Fitting an antibody to a charged, partly greasy site

Lysine and arginine are awkward things to bind. Their tips are charged, their stems are greasy, and burying them means replacing the water they give up. The site here, on a bacterial Trp-rich protein of the TIGR02450 family, mixes such side chains with acids, aromatic rings and exposed backbone, and a binder has to accommodate them all at once.

The target sequence is: MNYLKTKWTSVEKINGWRHYEVRNVHKKNKKLELFSVCDRNNSIMVDLNEIKDKTKWIPGWKEIV

The starting antibody Fv is: VH: QVQLQQPGAELVMPGASVKLSCKASGYTFTDHLIHWVKQRPGEGLEWIGEIFWLAGATNDNQKFKGKATLTVDKSSSTAYMQLSSLTSEDSAVYYCARNAGGDWRPGDIEYWGQGTSVTVSS VL: DIQMTQSPSSLSASLGGKVTITCKASQDVNDLLAWYQHKPGKGPRLLIHYANKLHPGIPSRFSGSGSGRDYSFSISNLEPVDIATYYCLQSLRFPTFGAGTKLELK

Structure prediction before any mutation:
């Protein structure tokens, strides 16, 4: 599965933001670099196993109520 | 189908401001970005900035800081760009555009308005 | 800011021929590069995304390649409808367009 530019929502805020987009895939390290939609200077590294954890990440840019 | 409706032309005075509209239709607007792009006559395309519908937050090209201000009105499904302190350098066609994709899957900018031709008269 | 150097600025080619346009980024853009066709009086048309993925509905005579900082776009079997200006766009952080390539027929 190609994760590049896929849209994600973090269940818990990370650095104050919830909405992220994958802008880099580090295949050897099995990590994704996600950039905040609301602040493109803010990025985080997320393990491939973590992005698959539905208790932490929701596919798409969604509202959390 | 996704459509972005822009007025065709605006004639404005130097020193004034203008607020350009981009009315979106074709559904599911809050999970997308709206981009704004400038093209002066005979020149290339230039990215101005983007706005995230859901949060109302923007990312802006530094070149246009203080010149362009992006907003959205979710109730009317309309994005706006205000251009301030107009000069002849602001005479251009301004496009709004939306990325493709409808869910978690991404897309590059695919859907474009017809553009608004802004003419700053003397 | 990521600078995109697009070459050539213009080119002239024969029907049925092949042309190649390049874009070089000032830093690695992780294949987050798209190619657009722009004709007067219309909004740009997306041709290639993710450096080498043909957008649905685009003829296979359009192609893209490259990685890192160096990207290429080609049109084979040129047709009259291909007369346009072509742009690359990187979208790693803050999107930037190449300066454009105007394609003319001989």
């Amino acid at each position: 599965m190609n994760y590049l530019k896929t849209k994600w929502t973090s269940v818990e805020k990370i650095n104050g933001w919830r909405h992220y987009e994958v802008r880099n895939v580090h295949k050897k390290n099995k990590k994704l670099e996600l950039f905040s939609v609301c602040d493109r200077n803010n990025s985080i590294m997320v393990d491939l196993n973590e992005i698959k954890d539905k208790t932490k990440w929701i596919p798409g840019w969604k509202e959390i109520v | 189908q996704v459509q972005l409706q822009q007025p065709g032309a605006e004639l404005v005075m130097p020193g004034a401001s203008v607020k350009l509209s981009c009315k979106a239709s074709g559904y599911t607007f809050t999970d997308h970005l709206i981009h704004w792009v400038k093209q002066r006559p005979g020149e290339g395309l230039e990215w101005i900035g983007e706005i995230f519908w859901l949060a109302g937050a923007t990312n802006d090209n530094q070149k246009f800081k203080g010149k362009a201000t992006l907003t959205v009105d979710k109730s009317s499904s309309t994005a706006y760009m205000q251009l301030s302190s107009l000069t002849s350098e602001d005479s251009a066609v301004y496009y709004c555009a939306r990325n493709a994709g409808g869910d978690w899957r991404p897309g590059d900018i695919e859907y474009w308005g017809q553009g608004t031709s802004v003419t700053v008269s003397s | 800011d990521i600078q995109m150097t697009q070459s050539p600025s213009s080119l002239s080619a024969s029907l049925g021929g092949k042309v190649t346009i390049t874009c070089k980024a000032s830093q690695d853009v992780n294949d987050l590069l798209a190619w657009y066709q722009h004709k007067p009086g219309k909004g740009p048309r997306l041709l290639i995304h993710y450096a080498n993925k043909l957008h649905p509905g685009i003829p296979s005579r359009f192609s893209g390649s490259g990685s890192g900082r160096d990207y290429s776009f080609s049109i084979s079997n040129l047709e009259p409808v291909d007369i346009a200006t072509y742009y690359c766009l990187q979208s790693l952080r803050f999107p930037t367009f190449g300066a454009g390539t105007k394609l003319e027929l001989k």

Binder residues carry the label HC or LC, for heavy or light chain, and are numbered sequentially along each chain. Residues without a label belong to the target. Every structure and outcome here is computed, and none has been confirmed by experiment. Each round modifies the parent sequence, meaning the best design so far.

The first change is HC L33Y, in CDR-H1, where leucine rests against the target's W61. The prediction is that it makes the antibody bind worse. Tyrosine keeps the W61 contact, reaches V37 and hydrogen bonds to its backbone, so the contacts alone don't explain the loss. Perhaps the larger ring is an awkward fit. Leucine stays.

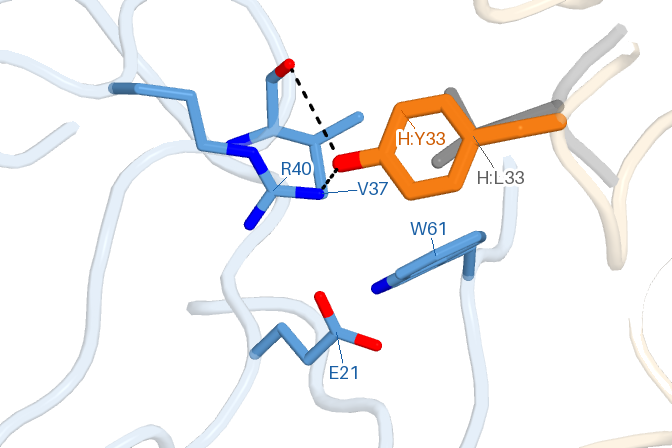
HC L33Y is shown near E21, V37, R40 and W61, with the old side chain gray, the new one orange and target residues blue. Dashes in these pictures mark polar contacts in a single prediction; the discussion ignores those that don't recur across predictions.

Next comes HC W104D, in CDR-H3. The tryptophan lies against M1, T6 and P59, and its backbone pairs with that of K7. In the model, the swap seems inconsequential for binding. Aspartate keeps only the M1 contact and HC P106 leaves K5 and T6, but HC D103 meets P59 and LC Y50 bonds to the backbone of L4. These adjustments may offset the missing ring. The parent sequence is unchanged.

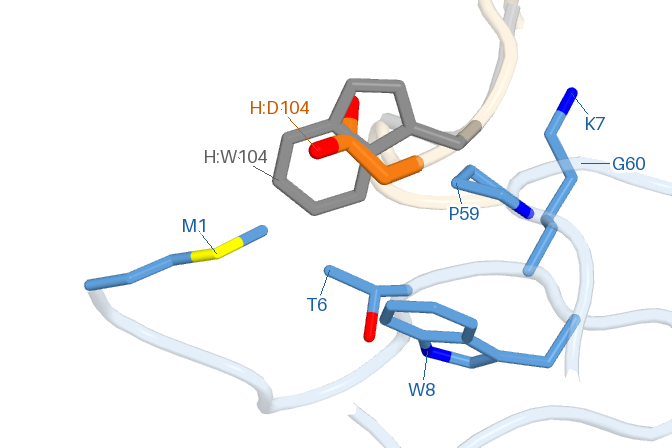
HC W104D is shown with target M1, T6, K7, W8, P59 and G60.

Round three combines HC F52W, LC S91P and LC L92F. The CDR-H2 phenylalanine sits among H19, V37, C38 and W61. In CDR-L3, the serine hydrogen bonds to K5, and both light chain residues bond to R23 through their backbones. Together, the changes are predicted to be severely detrimental to binding, and they are dropped. The model cannot place the antibody with confidence, so there are no new contacts to read. Tryptophan might crowd its site or proline distort the loop, but neither can be singled out.

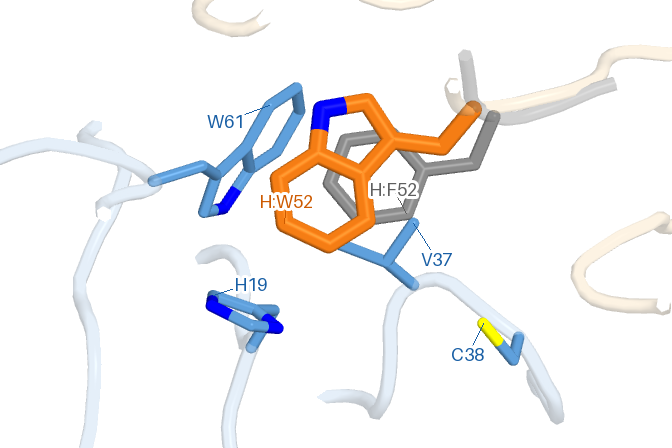
HC F52W is shown with target H19, V37, C38 and W61.

HC W104D returns, now with LC L92Y and LC R93N. The tryptophan has its contacts with M1, T6, K7 and P59, the leucine's backbone bonds to R23, and the arginine touches F35 and bonds to the backbone of R40. The result is probably a better binder, by prediction, and becomes the parent sequence. HC D104 again touches only M1. LC Y92 keeps the backbone bond and adds packing against R23, while LC N93 bonds to R40 through its own backbone. Since the heavy chain change was neutral alone, the light chain pair plausibly helps, perhaps by covering one target arginine and removing a positive charge near another.

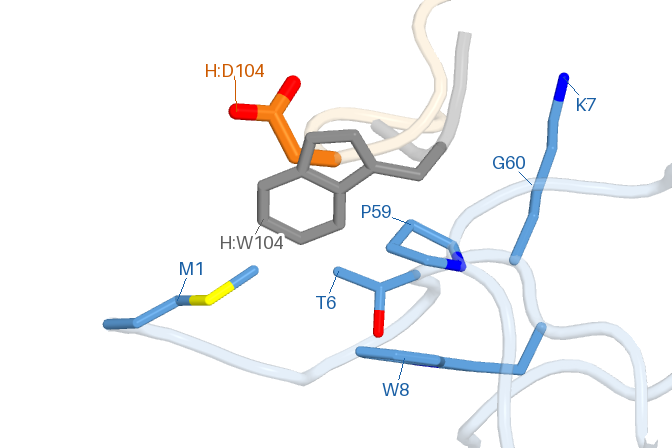
HC W104D, one of this round's changes, is shown with target M1, T6, K7, W8, P59 and G60.

HC E50Q alters a CDR-H2 glutamate that forms a salt bridge with R40. This makes the antibody bind worse in the model. Glutamine hydrogen bonds to R40 and the backbone of V37, while LC P95 loses its contact with R40. Because the two side chains have nearly the same shape, the missing charge is the likely cause. Glutamate is retained.

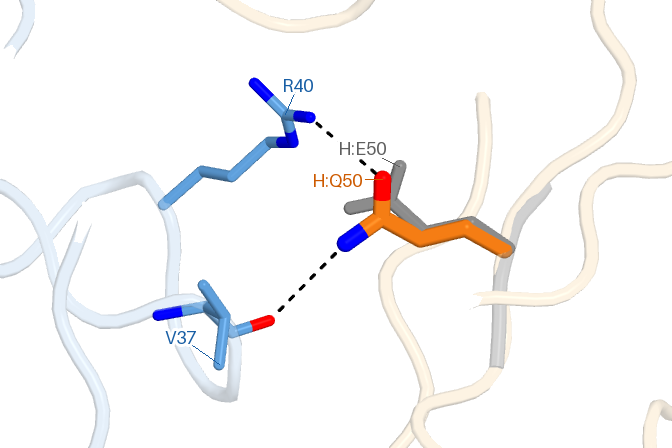
HC E50Q is shown with target V37 and R40.

LC S91D replaces the CDR-L3 serine that hydrogen bonds to K5. Placed in the parent sequence, it seems favorable to predicted binding, and it is kept. Aspartate forms salt bridges with both K5 and R40, and neighboring LC Y92 gains contact with F35, although HC D108 gives up its own bridge to K5. A carboxylate between these positive groups probably serves them better than a neutral hydroxyl does.

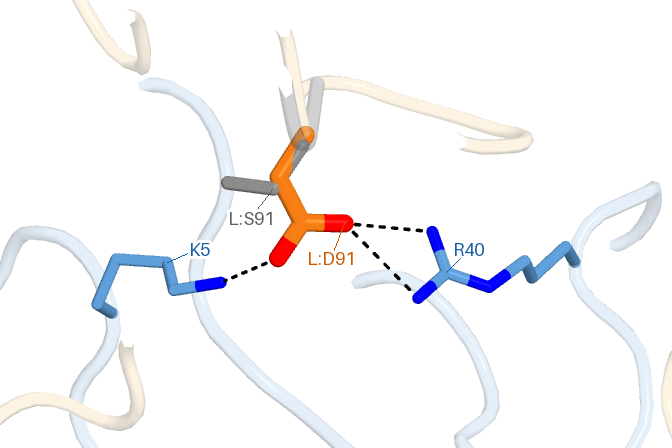
LC S91D is shown with target K5 and R40.

Round seven brings HC G107L, LC L32W and LC F94T. The CDR-H3 glycine bonds to K5 through its backbone, the CDR-L1 leucine nestles against L4, K5 and R23, and the CDR-L3 phenylalanine covers R40 and N41. Applied to this binder, the set is predicted to be highly detrimental and is discarded. HC L107 now meets E21 and W61, LC W32 contacts K5 and R23 but not L4, and LC T94 only grazes N41. Elsewhere, HC N59 loses its bond to the R40 backbone, HC A100 its bond to K7, and HC D103 its salt bridge with K62. Uncovering R40 may be costly, but the pose shifts and the blame cannot be divided.

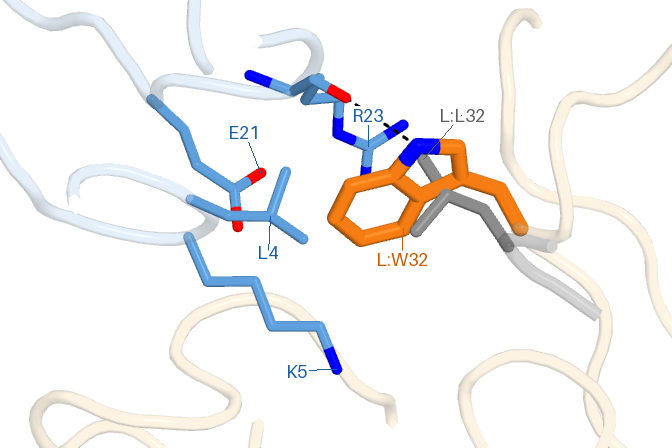
LC L32W is shown with target L4, K5, E21 and R23, with the old binder laid onto the new pose.

HC G101N, HC P106I and LC Y92W follow. In CDR-H3, the glycine brushes K7 and the proline brushes L4 and K5. The tyrosine lies against R23 and F35, bonds to R23 through its backbone and hydrogen bonds to E33. The computed verdict is probably a much worse binder, so the parent sequence stands. HC N101 finds no stable partner and HC I106 hardly reaches K5. LC W92 holds R23 and meets N24, but leaves E33 and F35. HC D103 also loses G60 and K62. Losing the tyrosine hydroxyl or the glycine's flexibility could each contribute.

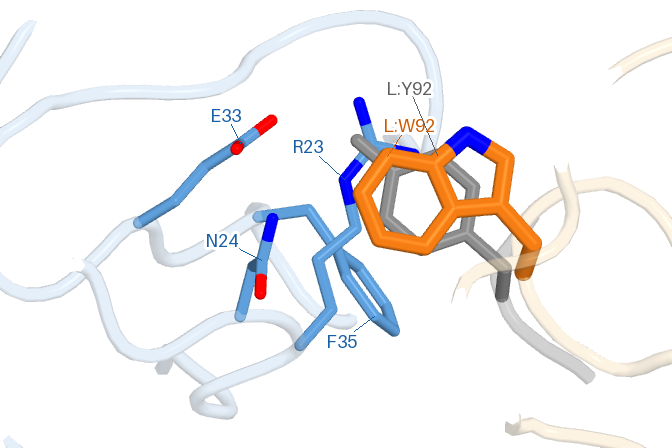
LC Y92W is shown with target R23, N24, E33 and F35.

HC H32G removes a CDR-H1 side chain at a position that only skims W61. The antibody is predicted to bind no differently. Glycine makes the same faint contact, suggesting that the histidine ring contributes little directly. The change is not adopted.

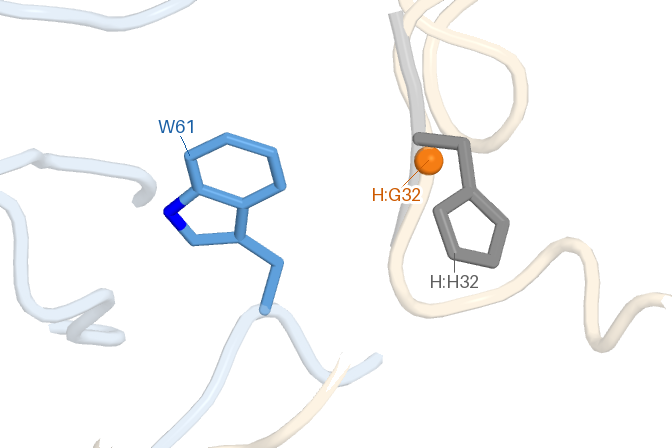
HC H32G is shown with target W61.

Round ten tries HC L54D, HC D108E and LC N93D. The CDR-H2 leucine leans on H19 and E63, the CDR-H3 aspartate is only marginally in touch with K5, and the asparagine hydrogen bonds with R40. In the model this combination seems strongly unfavorable to binding, and it is set aside. HC D54 barely reaches H19 and C38, HC E108 remains marginal, and LC D93 keeps a backbone bond to R40. New salt bridges join HC D31 to K62 and HC K74 to E63, but LC Y92 slips off R23 and F35, and LC F94 off N41. An acid replacing leucine beside E63 is a reasonable suspect, though it is not tested alone.

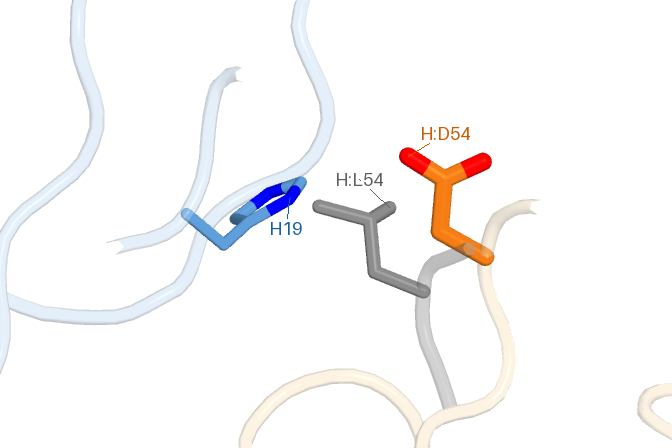
HC L54D is shown with target H19, with the old binder laid onto the new pose.

HC P106V changes the CDR-H3 proline that lightly touches L4 and K5. It is predicted to be beneficial for binding and enters the parent sequence. Valine pairs its backbone with that of K5 and packs against K5, K7, E21 and W61. Nearby, the backbones of HC G102 and HC D104 bond to K7, and HC R105 bonds to the backbone of N2, while a few contacts, including HC A100 with K7, disappear. Removing proline frees a backbone NH, which may let the loop settle along the target's strand. Isoleucine has that NH too, yet made no such contacts in round eight, so valine's smaller size or that round's other changes presumably matter.

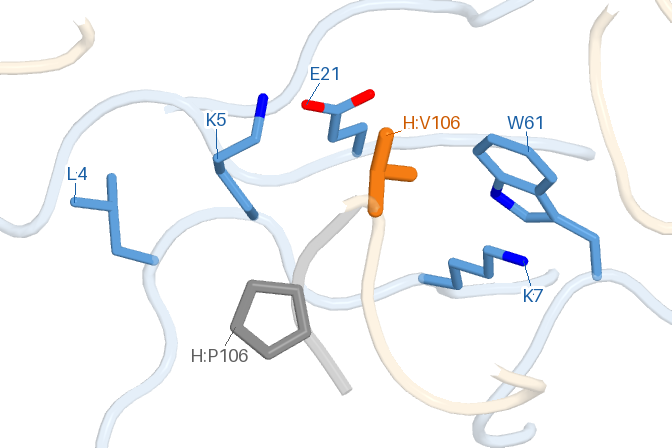
HC P106V is shown with target L4, K5, K7, E21 and W61.

Next are HC A55I, HC D104Y and HC G107E. The CDR-H2 alanine grazes C38, the aspartate pairs its backbone with K7, and the glycine now just brushes K5. The prediction is a probably neutral change, which is not carried forward. HC I55 packs against H19 and C38, and HC Y104 keeps the backbone pairing while reaching P59 and G60. HC E107 stays peripheral, and LC Y92 loses a hydrogen bond to N24. The added packing may be worth little, or gains and losses may cancel.

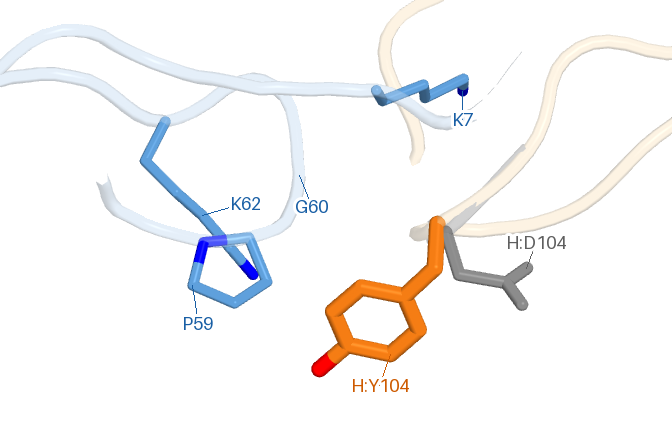
HC D104Y is shown with target K7, P59, G60 and K62.

HC G102D adds an acid to CDR-H3 where glycine's backbone bonds to K7. Modelled binding is no different, and glycine stays. Aspartate makes the same bond and no salt bridge, so its side chain apparently has no partner within reach.

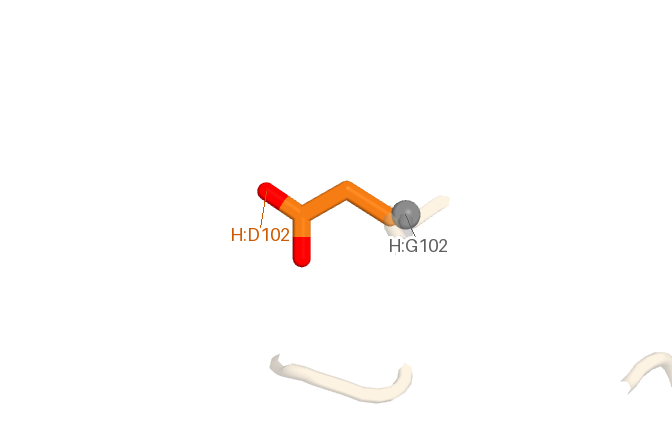
HC G102D is shown with no target residue close enough to be drawn.

LC P95L replaces a CDR-L3 proline that rests on R40. It seems inconsequential for predicted binding and is not kept. Leucine scarcely touches R40, and LC N93 loses its backbone bond to that residue. These contacts may be secondary to the salt bridges holding the arginine.

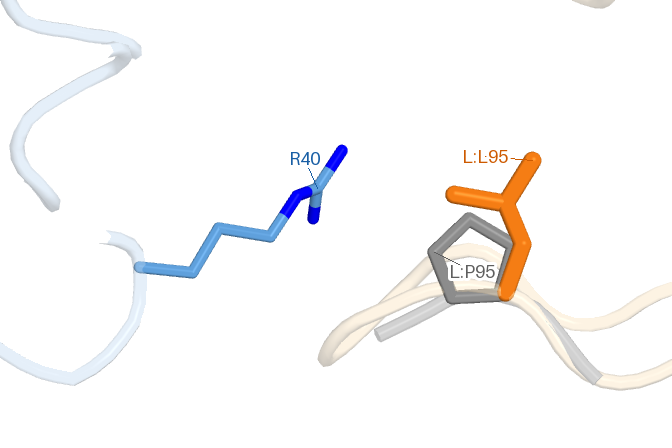
LC P95L is shown with target R40.

LC L32Y puts a ring in CDR-L1 where leucine contacts L4 and K5. This is predicted to be neutral for binding, so leucine remains. Tyrosine trades L4 for R23 and bonds to the R23 backbone, a bond that LC N30 loses. Heavy chain contacts shuffle as well, with HC L33 moving from W61 to V37. The likely reading is an even exchange.

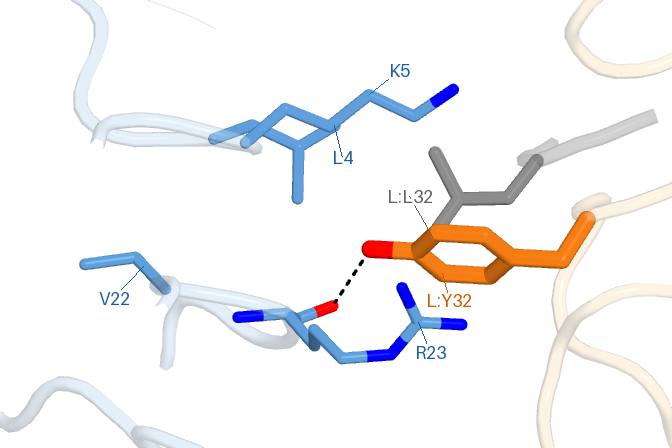
LC L32Y is shown with target L4, K5, V22 and R23.

HC D31E lengthens a CDR-H1 acid that touches W61 and bonds to K7 through its backbone. The model calls it a probably neutral change, and it is left out. Glutamate keeps the K7 bond and swaps the W61 contact for a salt bridge with K62, which may be worth about the same.

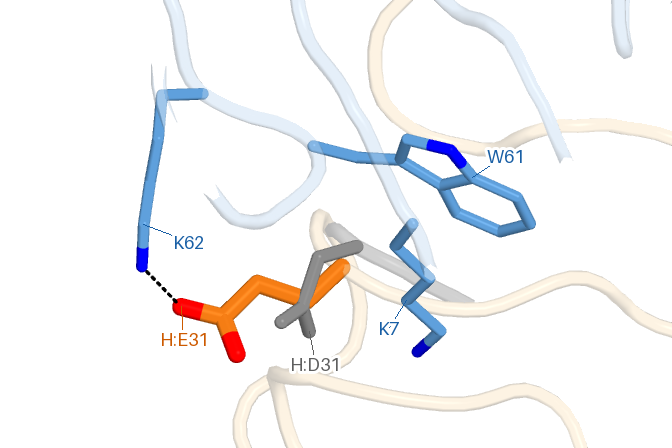
HC D31E is shown with target K7, W61 and K62.

The best design is the one from round eleven, carrying HC W104D, HC P106V, LC S91D, LC L92Y and LC R93N. It is predicted to bind far better than the starting antibody, with a confidently modelled interface.

Its sequence is: VH: QVQLQQPGAELVMPGASVKLSCKASGYTFTDHLIHWVKQRPGEGLEWIGEIFWLAGATNDNQKFKGKATLTVDKSSSTAYMQLSSLTSEDSAVYYCARNAGGDDRVGDIEYWGQGTSVTVSS VL: DIQMTQSPSSLSASLGGKVTITCKASQDVNDLLAWYQHKPGKGPRLLIHYANKLHPGIPSRFSGSGSGRDYSFSISNLEPVDIATYYCLQDYNFPTFGAGTKLELK

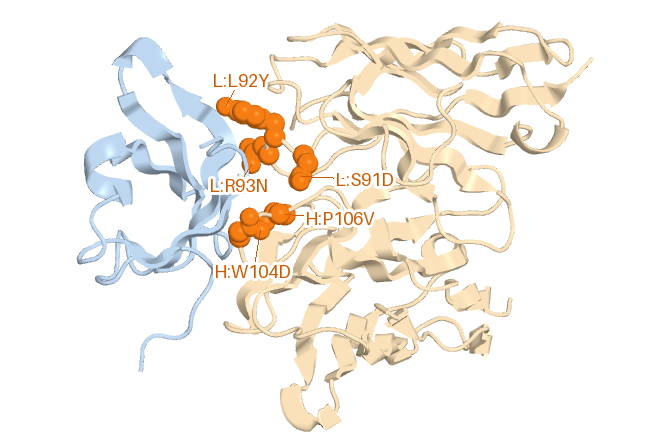
The final complex is shown with the target pale blue, the binder pale orange and side chains that differ from the start as orange spheres.

For this target, the predictions favor acids placed directly against K5 and R40: glutamate at HC 50 and aspartate at LC 91, the latter despite lying near the target's E21. They also favor valine at HC 106, in a CDR-H3 whose backbone pairs with K5 and K7. Tyrosine at LC 92 and asparagine at LC 93 suit the region around R23 and R40, though their support comes only as part of a group. HC L33, HC F52 and HC L54 supply nonpolar packing across H19, V37, C38 and W61, and LC F94 covers R40 and N41. HC 31, 32, 102 and 104 and LC 32 and 95 appear to tolerate the alternatives tried.

The predictions argue against neutralizing HC E50 or putting tyrosine at HC 33. Less certainly, since they come from combined changes, they warn against tryptophan at HC 52 or LC 92, proline at LC 91, an acid at HC 54 and a small residue at LC 94. Extra negative charge or bulk elsewhere brings no dependable predicted gain.